# Mutating an antibody Fv against the ATP synthase epsilon chain

The target was the epsilon chain of ATP synthase from Ferrimicrobium. The binding site spanned strands, helices and loops, with hydrophobic side chains lying among polar and acidic ones.

Target sequence: MATETFNLVIANPELVLLDEEVESLTLRSALGDVAFLAHHAPFVGEVEVCLATVARAQGDSFQIVIDGGLVRAGGNRVVVLANDAELASNVEQESLDRRRQRYEERVAELDDSLADTERRSLELRASLID

Starting Fv: VH: QVQLVQSGAEVKKPGASVKVSCKAFGYMFEPALIHWVRQAPGQGLEWVGWINGDNGKTRYAQKFQGRVTMTRDTSISTAYMELSRLRSDDTAVYYCARGQDGVKKHNLAYWGQGTMVTVSS VL: DIQMTQSPSSVSASVGDRVTIACQASQSVYSRLNWYQQRPGKAPQLLIYKASNLQSGVPSRFSGSGSGTDFTLTINSLQPEDFATYYCQQAYGRALTFGGGTKLEIK

This is the structural model for those sequences.
């Protein structure tokens, strides 16, 4: 009946975006979609560019854009070290346009893997606006 | 589970300002947009604008630009709408409303109880 | 701003009837169209989002259809609690806008 919780940390290199007790985290790993619940077995994996869903107690949920990174589960704690991350509700046309411009100015200098990741990041954000 | 509770009714004179509050319970305030929608007696619904609970960015309907200011205080999960230079045709019930989630942020799933603002001489 | 036109402005119907309410946008809003029910003295409640998706807890007798500029809300087998005012709202444009409302009255 009562859903157990685990500690979730989501951070990028600049700051910690989230550090709280949650009921679940759903995200896309390199091996497919994965859900984390309380007492999840030890896990380490690569996180793809995705829209993660966080469920809090009392039926609250919200979404975070994760621009790739790493996830580790263990000791009733899940840590996502994101290359970049932001609340889905913060995504809007102006911020997308700025991100697209930075990408276009730098794309020739990026290796193929980084360029593909940024392209996916732009596509995900565009889908949230439209 | 998600609840929006608004401040009480206000009676104001033309030319005054009013500030209505909307306190959120049972969810994270930051991951959502808080919209304001008004309804004059016997009339339809009119969107006033929204505020982003996380970063405070606002968007106002053109009709209210220059007269409305929306703010928030994340420490108490509260959004505010202030309307200045009130006129008698600003008499309405003012609702706050929240989007379904951070993706479906313009689908108004959660509504406050409304705040009656009466503007009269 | 995108103008939303509802018709009819009011309709009289009996319990058990099927009612259809129309909403027209002044330009394409694709499928970004919501429907709300408002009972007297109450805040609006979301019924349908994204043209045809039923909000959690809304009875299956409600359905929505349409895309682009023309949308409909259909209520099958009206119940006493369905007598209320219904509003459409577009969620595509920079400013959100509502239709003028359709009051559903008991015959």
């Amino acid at each position: 009946m009562a859903t157990e919780t685990f500690n979730l940390v989501i951070a990028n290199p600049e700051l910690v975006l989230l550090d709280e007790e949650v009921e679940s985290l759903t995200l896309r790993s390199a091996l497919g979609d994965v859900a984390f619940l309380a007492h999840h077995a030890p896990f380490v994996g690569e996180v793809e560019v995705c829209l993660a869903t966080v469920a809090r107690a009392q039926g609250d949920s919200f979404q975070i854009v994760i621009d790739g990174g790493l996830v580790r589960a263990g000791g009733n704690r899940v840590v996502v070290l994101a290359n970049d991350a932001e609340l889905a509700s913060n995504v809007e046309q102006e911020s997308l346009d700025r991100r697209r411009q930075r990408y276009e100015e730098r794309v020739a200098e990026l290796d193929d893997s980084l360029a593909d990741t940024e392209r996916r990041s732009l596509e995900l954000r565009a889908s949230l606006i439209d | 589970q998600v609840q929006l509770v608004q401040s009480g009714a206000e009676v104001k004179k033309p030319g005054a300002s009013v500030k209505v509050s909307c306190k959120a319970f049972g969810y994270m305030f930051e991951p959502a947009l808080i919209h304001w929608v008004r309804q004059a007696p016997g009339q339809g619904l009119e969107w006033v604008g929204w505020i982003n609970g996380d970063n405070g960015k606002t968007r106002y309907a053109q009709k209210f630009q220059g007269r409305v200011t929306m703010t928030r205080d994340t420490s108490i999960s509260t959004a505010y709408m202030e309307l200045s230079r009130l006129r008698s045709d600003d008499t309405a019930v003012y609702y706050c409303a929240r989007g379904q989630d951070g993706v479906k942020k313009h689908n108004l799933a959660y509504w406050g109880q409304g705040t009656m603002v009466t503007v009269s001489s | 701003d995108i103008q939303m036109t509802q018709s009819p402005s009011s309709v009289s119907a009996s319990v058990g009837d099927r009612v259809t309410i129309a909403c027209q946008a002044s330009q394409s809003v694709y499928s970004r169209l919501n429907w709300y029910q408002q009972r007297p003295g109450k805040a609006p409640q979301l019924l349908i989002y994204k043209a045809s998706n039923l909000q959690s807890g809304v009875p299956s007798r409600f359905s929505g259809s349409g895309s682009g500029t023309d949308f409909t809300l259909t209520i099958n087998s009206l119940q006493p609690e369905d007598f209320a005012t219904y509003y459409c709202q577009q969620a595509y444009g920079r400013a959100l806008t509502f239709g003028g409302g359709t009051k559903l009255e008991i015959k």

All structures and binding outcomes here came from computation, and none was measured in an experiment. Residues are numbered sequentially along each chain, not by an antibody scheme. Binder residues carry a VH or VL label, and unlabelled residues belong to the target. Each mutant was compared with the parent, meaning the best design up to that point.

1. VH M28L with VH V103I made the binder inferior to the parent in predicted binding. VH Met28, in CDR-H1, had rested against Leu18, Arg56 and Phe62, and VH Val103, in CDR-H3, against Leu51, Gln63 and Leu128. Both swaps kept hydrophobic character while changing shape, but the mutant could not be placed reliably, leaving the cause unclear.

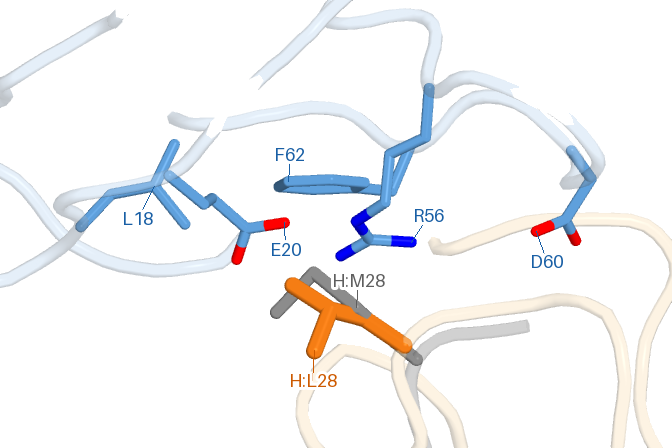
VH M28L near Leu18, Arg56 and Phe62, with the old side chain gray, the new one orange and target residues blue. Throughout, dashed lines are the polar contacts of just the one model drawn; only those that persist from model to model count as bonds in the text.

2. The binder carrying VH K105L and VL R32Y was predicted to underperform the parent. VH Lys105 had hydrogen-bonded to the backbone of Val91, and VL Arg32 to that of Asp130. No trustworthy pose emerged, though removing two positive hydrogen-bond donors beside an acidic surface was a plausible cost.

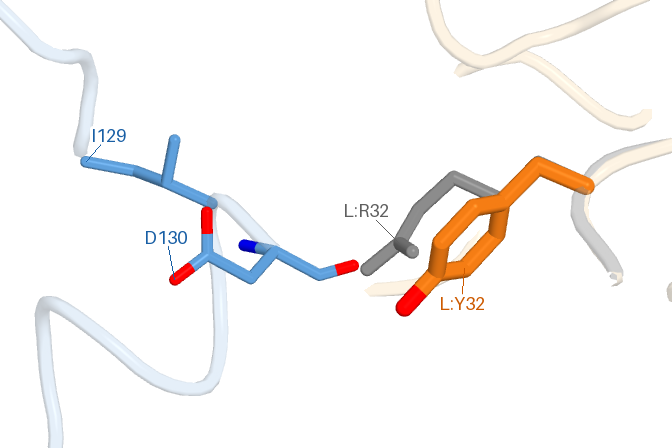
VL R32Y beside Ile129 and Asp130, overlaid on the parent's pose.

3. VH G102N was flagged for a large predicted affinity gain and was carried forward. Glycine at this CDR-H3 position had offered only a backbone hydrogen bond to Gln63. Asparagine lay against Phe62 and Ser89, bonded to the Gln63 backbone and paired its own backbone with that of Ser89. Elsewhere, VH Arg59 and VL Arg94 gained salt bridges to Glu94, and VH Lys105 gained a bond to the Ser89 backbone as VH Asn52 lost one. A small polar side chain seemed to settle the wider interface.

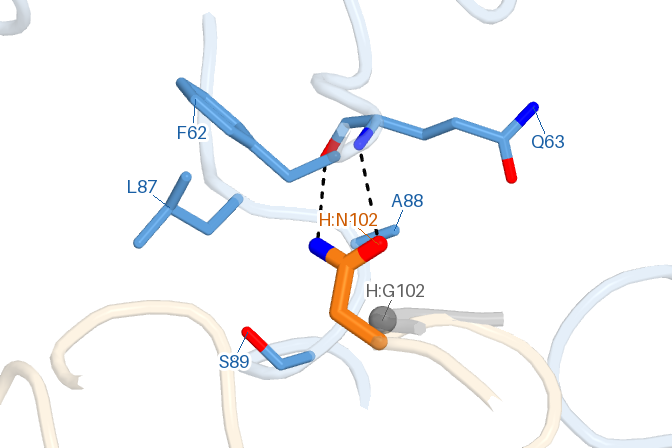
VH G102N among Phe62, Gln63 and Ser89.

4. Computed affinity following VH N102W turned out far lower. The mutant had no dependable pose. The bulky indole probably could not fit where asparagine had tucked between Phe62, Gln63 and Ser89, or reproduce its hydrogen bonding.

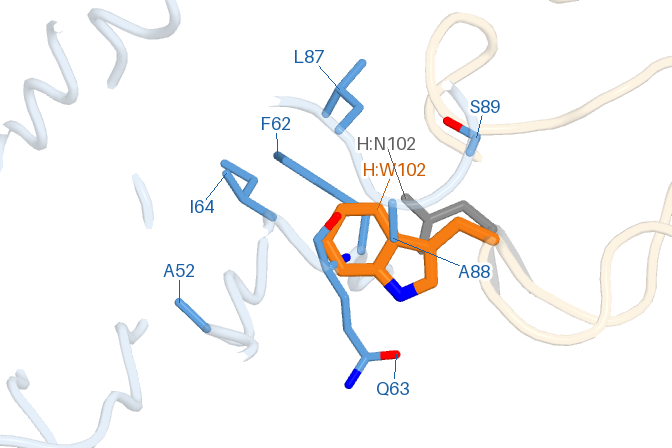
VH N102W near Phe62, Gln63 and Ser89, overlaid on the parent's pose.

5. VH P31V with VH N55R made the binder superior in predicted binding, and this mutant became the parent. VH Val31 kept proline's Phe62 contact and backbone bond to Ser89, though not its Leu87 contact. In CDR-H2, VH Asn55 had only grazed Asn90, whereas arginine leaned on it and reached Glu86 for a salt bridge. That charge pair was an appealing explanation, but neither mutation was tested alone.

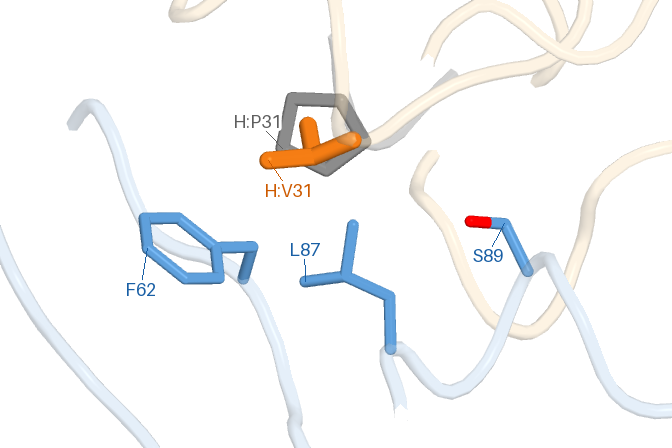
VH P31V beside Phe62, Leu87 and Ser89.

6. Carrying VH V31F and VH R55Q, the binder fell far short of the parent in modelled binding. Phenylalanine added contacts with Leu18 and Leu87, but VH Met28 lost its hold on Leu18 and Phe62, suggesting that the ring crowded out a neighbour. Neutral glutamine kept the Asn90 contact and gave up the Glu86 salt bridge.

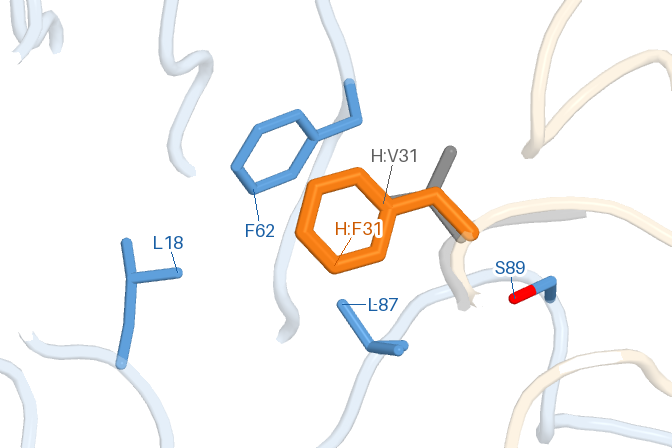
VH V31F among Leu18, Phe62, Leu87 and Ser89.

7. VH M28L with VH N102D drew a flag for a predicted affinity loss. VH Leu28 stayed on Phe62 and traded Leu18 for Arg56. VH Asp102 kept the bond to Gln63 but lost the backbone pairing with Ser89, while VH Val103 slipped off Gln63. Aspartate resembles asparagine in shape, so its charge may have been the difficulty.

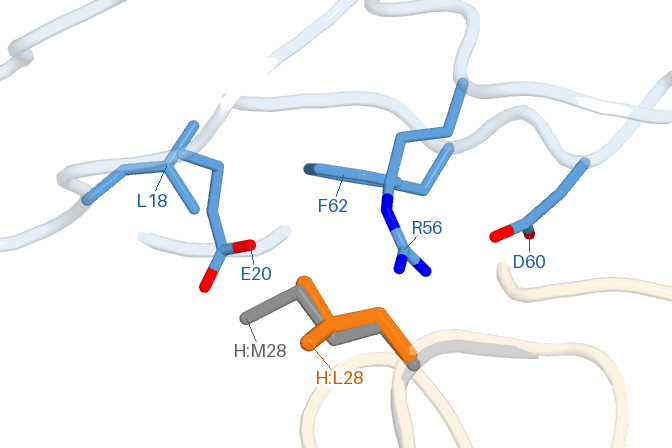
VH M28L near Leu18, Arg56 and Phe62.

8. Predicted affinity after VH E30W and VL R32F came out lower. Tryptophan reached Leu18 and Leu87, where glutamate had made little contact. Phenylalanine in CDR-L1 still touched Asp130 but could not make arginine's hydrogen bonds to the Ile129 and Asp130 backbone. That loss may have outweighed any benefit from the added packing.

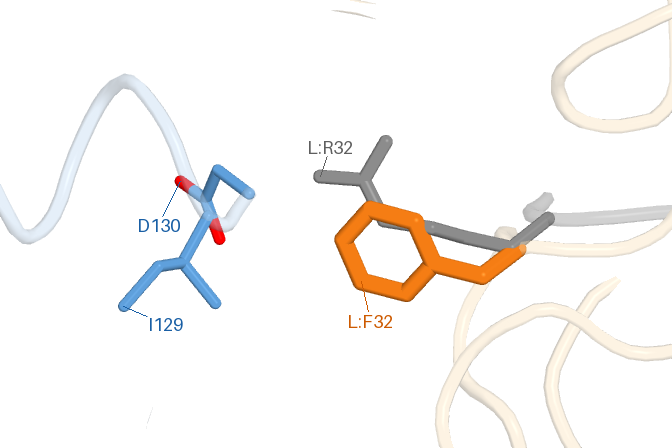
VL R32F beside Ile129 and Asp130.

9. VH V31L alone left the binder far inferior to the parent in computed binding. Leucine added a Leu87 contact, but VH Met28 came away from Leu18 and Phe62, and VH Arg55 lost Glu86. Phenylalanine here had been accompanied by the same displacement of VH Met28, so the position apparently had little room beyond valine.

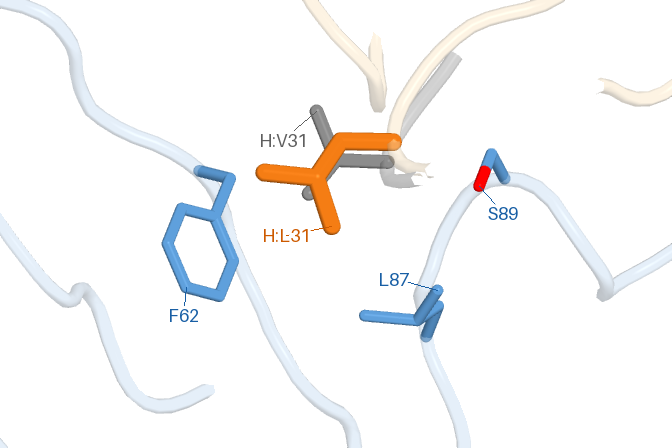
VH V31L beside Phe62, Leu87 and Ser89.

10. The mutant with VH D54I and VL R32N was predicted to underperform the parent by a wide margin. Isoleucine kept aspartate's Leu87 contact but not its hydrogen bond to Asn90. The shorter VL Asn32 scarcely reached Asp130 and lost arginine's bonds to the target backbone. The bridge from VH Arg55 to Glu86 and the bond from VH Lys105 to Ser89 also disappeared, suggesting a broadly loosened polar network.

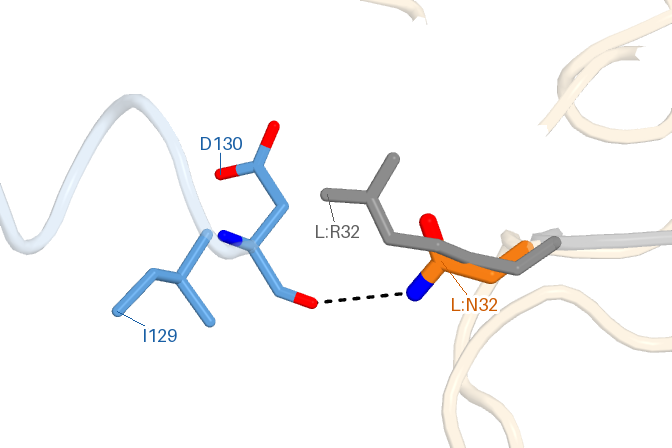
VL R32N beside Ile129 and Asp130.

11. VH M28L with VH E30I was flagged for a predicted affinity gain, and both mutations were kept. Where methionine had touched Leu18 and Phe62, leucine met Glu20, Arg56 and Phe62, and its backbone bonded to Asp60. Isoleucine replaced a loosely engaged glutamate with hydrophobic packing against Leu87. VH M28L had also appeared in two losing pairs, so its own contribution remained uncertain.

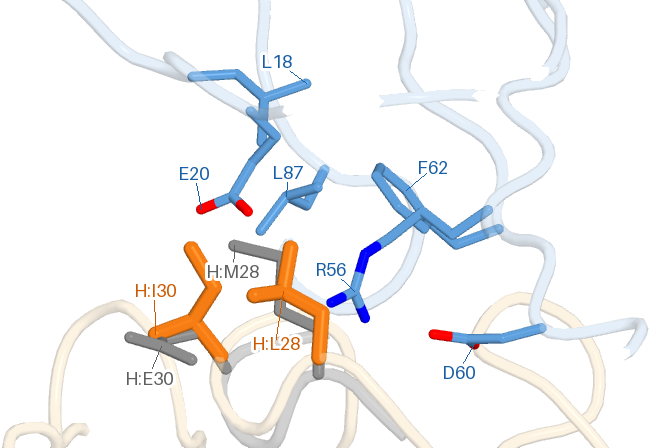
VH M28L and VH E30I with Glu20, Arg56, Asp60, Phe62 and Leu87.

12. Modelled affinity following VH I30L turned out lower. Leucine only brushed Leu87, against which isoleucine had packed. Since the two are isomers, branching close to the backbone probably mattered more than hydrophobicity alone.

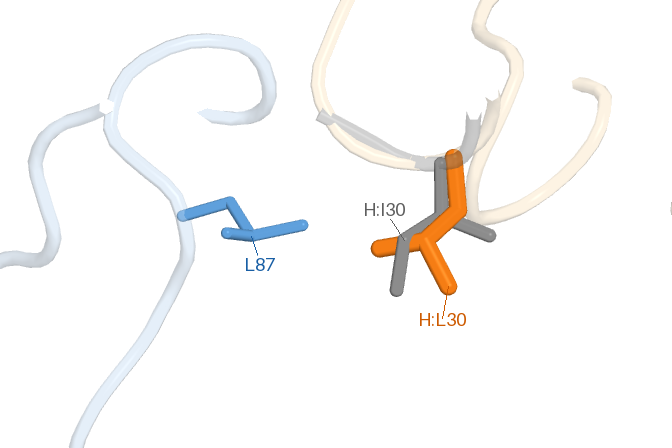
VH I30L beside Leu87.

13. VL R94Y left the binder about on par with the parent in predicted binding and was not adopted. Tyrosine in CDR-L3 lost the salt bridge to Glu94 and hardly touched that residue. The bridge seemed dispensable, perhaps because VH Lys57 and VH Arg59 also paired with Glu94.

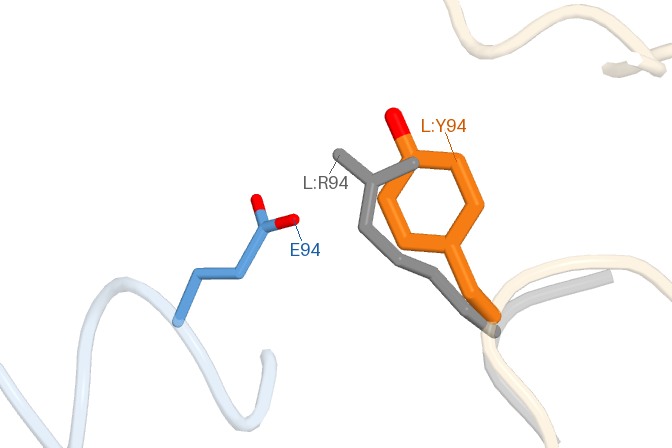
VL R94Y beside Glu94.

14. With VH L28R and VH D54N, the binder trailed far behind the parent in predicted binding. Arginine kept leucine's contacts and added a salt bridge to Glu20, while asparagine retained aspartate's contacts with Leu87 and Asn90. The contacts therefore did not explain the drop.

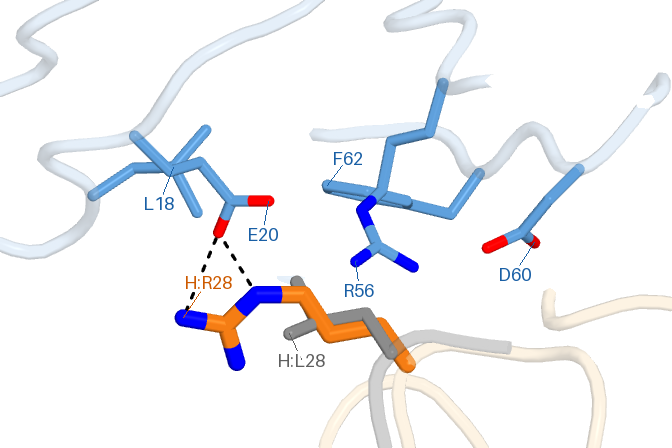
VH L28R among Glu20, Arg56, Asp60 and Phe62.

15. VH N52F with VH K105R raised a flag for a predicted affinity loss. Phenylalanine exchanged a hydrogen bond to Asn90 for packing against Leu87, Ser89 and Asn90. Arginine kept lysine's bonds to the Ser89 and Val91 backbone and added a salt bridge to Glu92. However, VH Ile30 lost Leu87, VH Asp54 its bond to Asn90, and VH Arg55 its bridge to Glu86, possibly because the ring disturbed its neighbours.

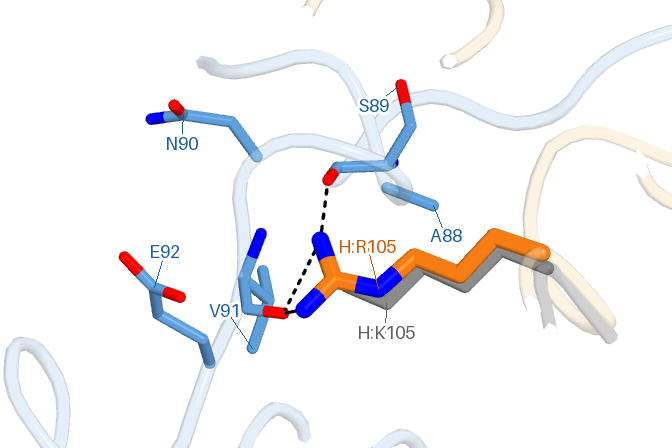
VH K105R near Ser89, Val91 and Glu92.

16. Expected affinity after VH G26T and VH R59K was lower. VH Thr26 made a backbone hydrogen bond to Arg56, where glycine had merely skimmed Asp60. VH Lys59 lost arginine's salt bridges to Glu92 and Glu94 and found no stable contact. Positive charge alone seemed insufficient without arginine's reach and broad guanidinium group.

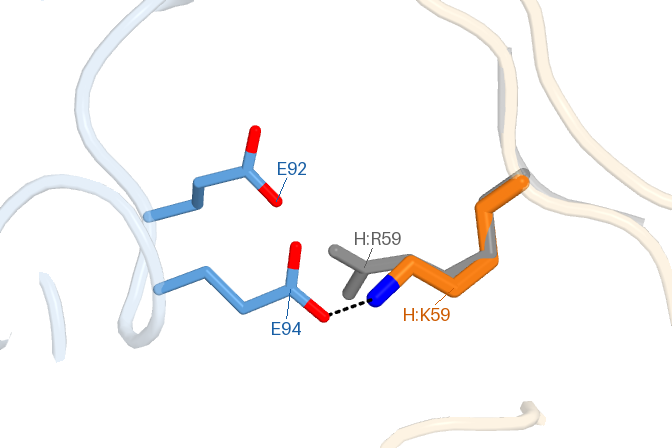
VH R59K beside Glu92 and Glu94.

The best design overall was mutant 11, which carried VH M28L, E30I, P31V, N55R and G102N with an unchanged VL. It was predicted to bind far better than the start, and its interface was modelled with confidence.

Final Fv: VH: QVQLVQSGAEVKKPGASVKVSCKAFGYLFIVALIHWVRQAPGQGLEWVGWINGDRGKTRYAQKFQGRVTMTRDTSISTAYMELSRLRSDDTAVYYCARGQDNVKKHNLAYWGQGTMVTVSS VL: DIQMTQSPSSVSASVGDRVTIACQASQSVYSRLNWYQQRPGKAPQLLIYKASNLQSGVPSRFSGSGSGTDFTLTINSLQPEDFATYYCQQAYGRALTFGGGTKLEIK

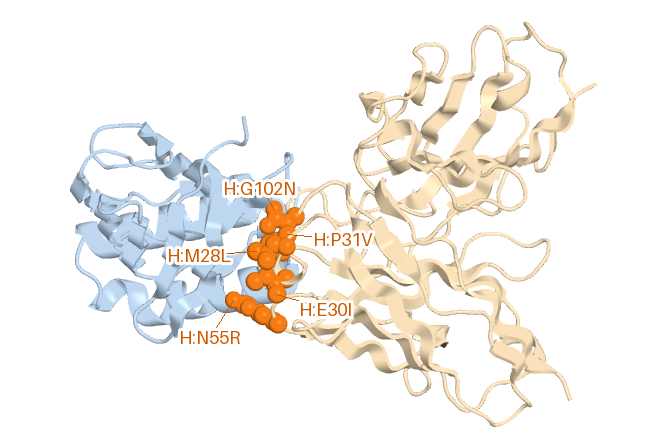
The final complex, with the target pale blue, the binder pale orange and side chains that differ from the start as orange spheres.

Against this target, the predictions favored a close fit around Phe62, Leu87 and Ser89. The clearest preference was for VH Asn102, small, neutral and able to bond to the target backbone. CDR-H1 did best with precisely shaped aliphatic residues: compact valine at VH 31 and beta-branched isoleucine at VH 30, alongside leucine at VH 28, whose separate value was untested.

Around that core, the favored design used VH Asn52 and VH Asp54 to bond to Asn90, VH Arg55 to pair with Glu86, and VH Lys57 and VH Arg59 to meet Glu92 and Glu94. VH Lys105 and VL Arg32 supplied long, positive donors to the target backbone. Support for these polar positions came from contacts and paired mutations, so it was less direct, while VL Arg94 tolerated tyrosine. The predictions argued against extra bulk at VH 31 and VH 102, and against trading hydrogen bonds for hydrophobic packing, especially when a new contact came with losses at neighbouring residues.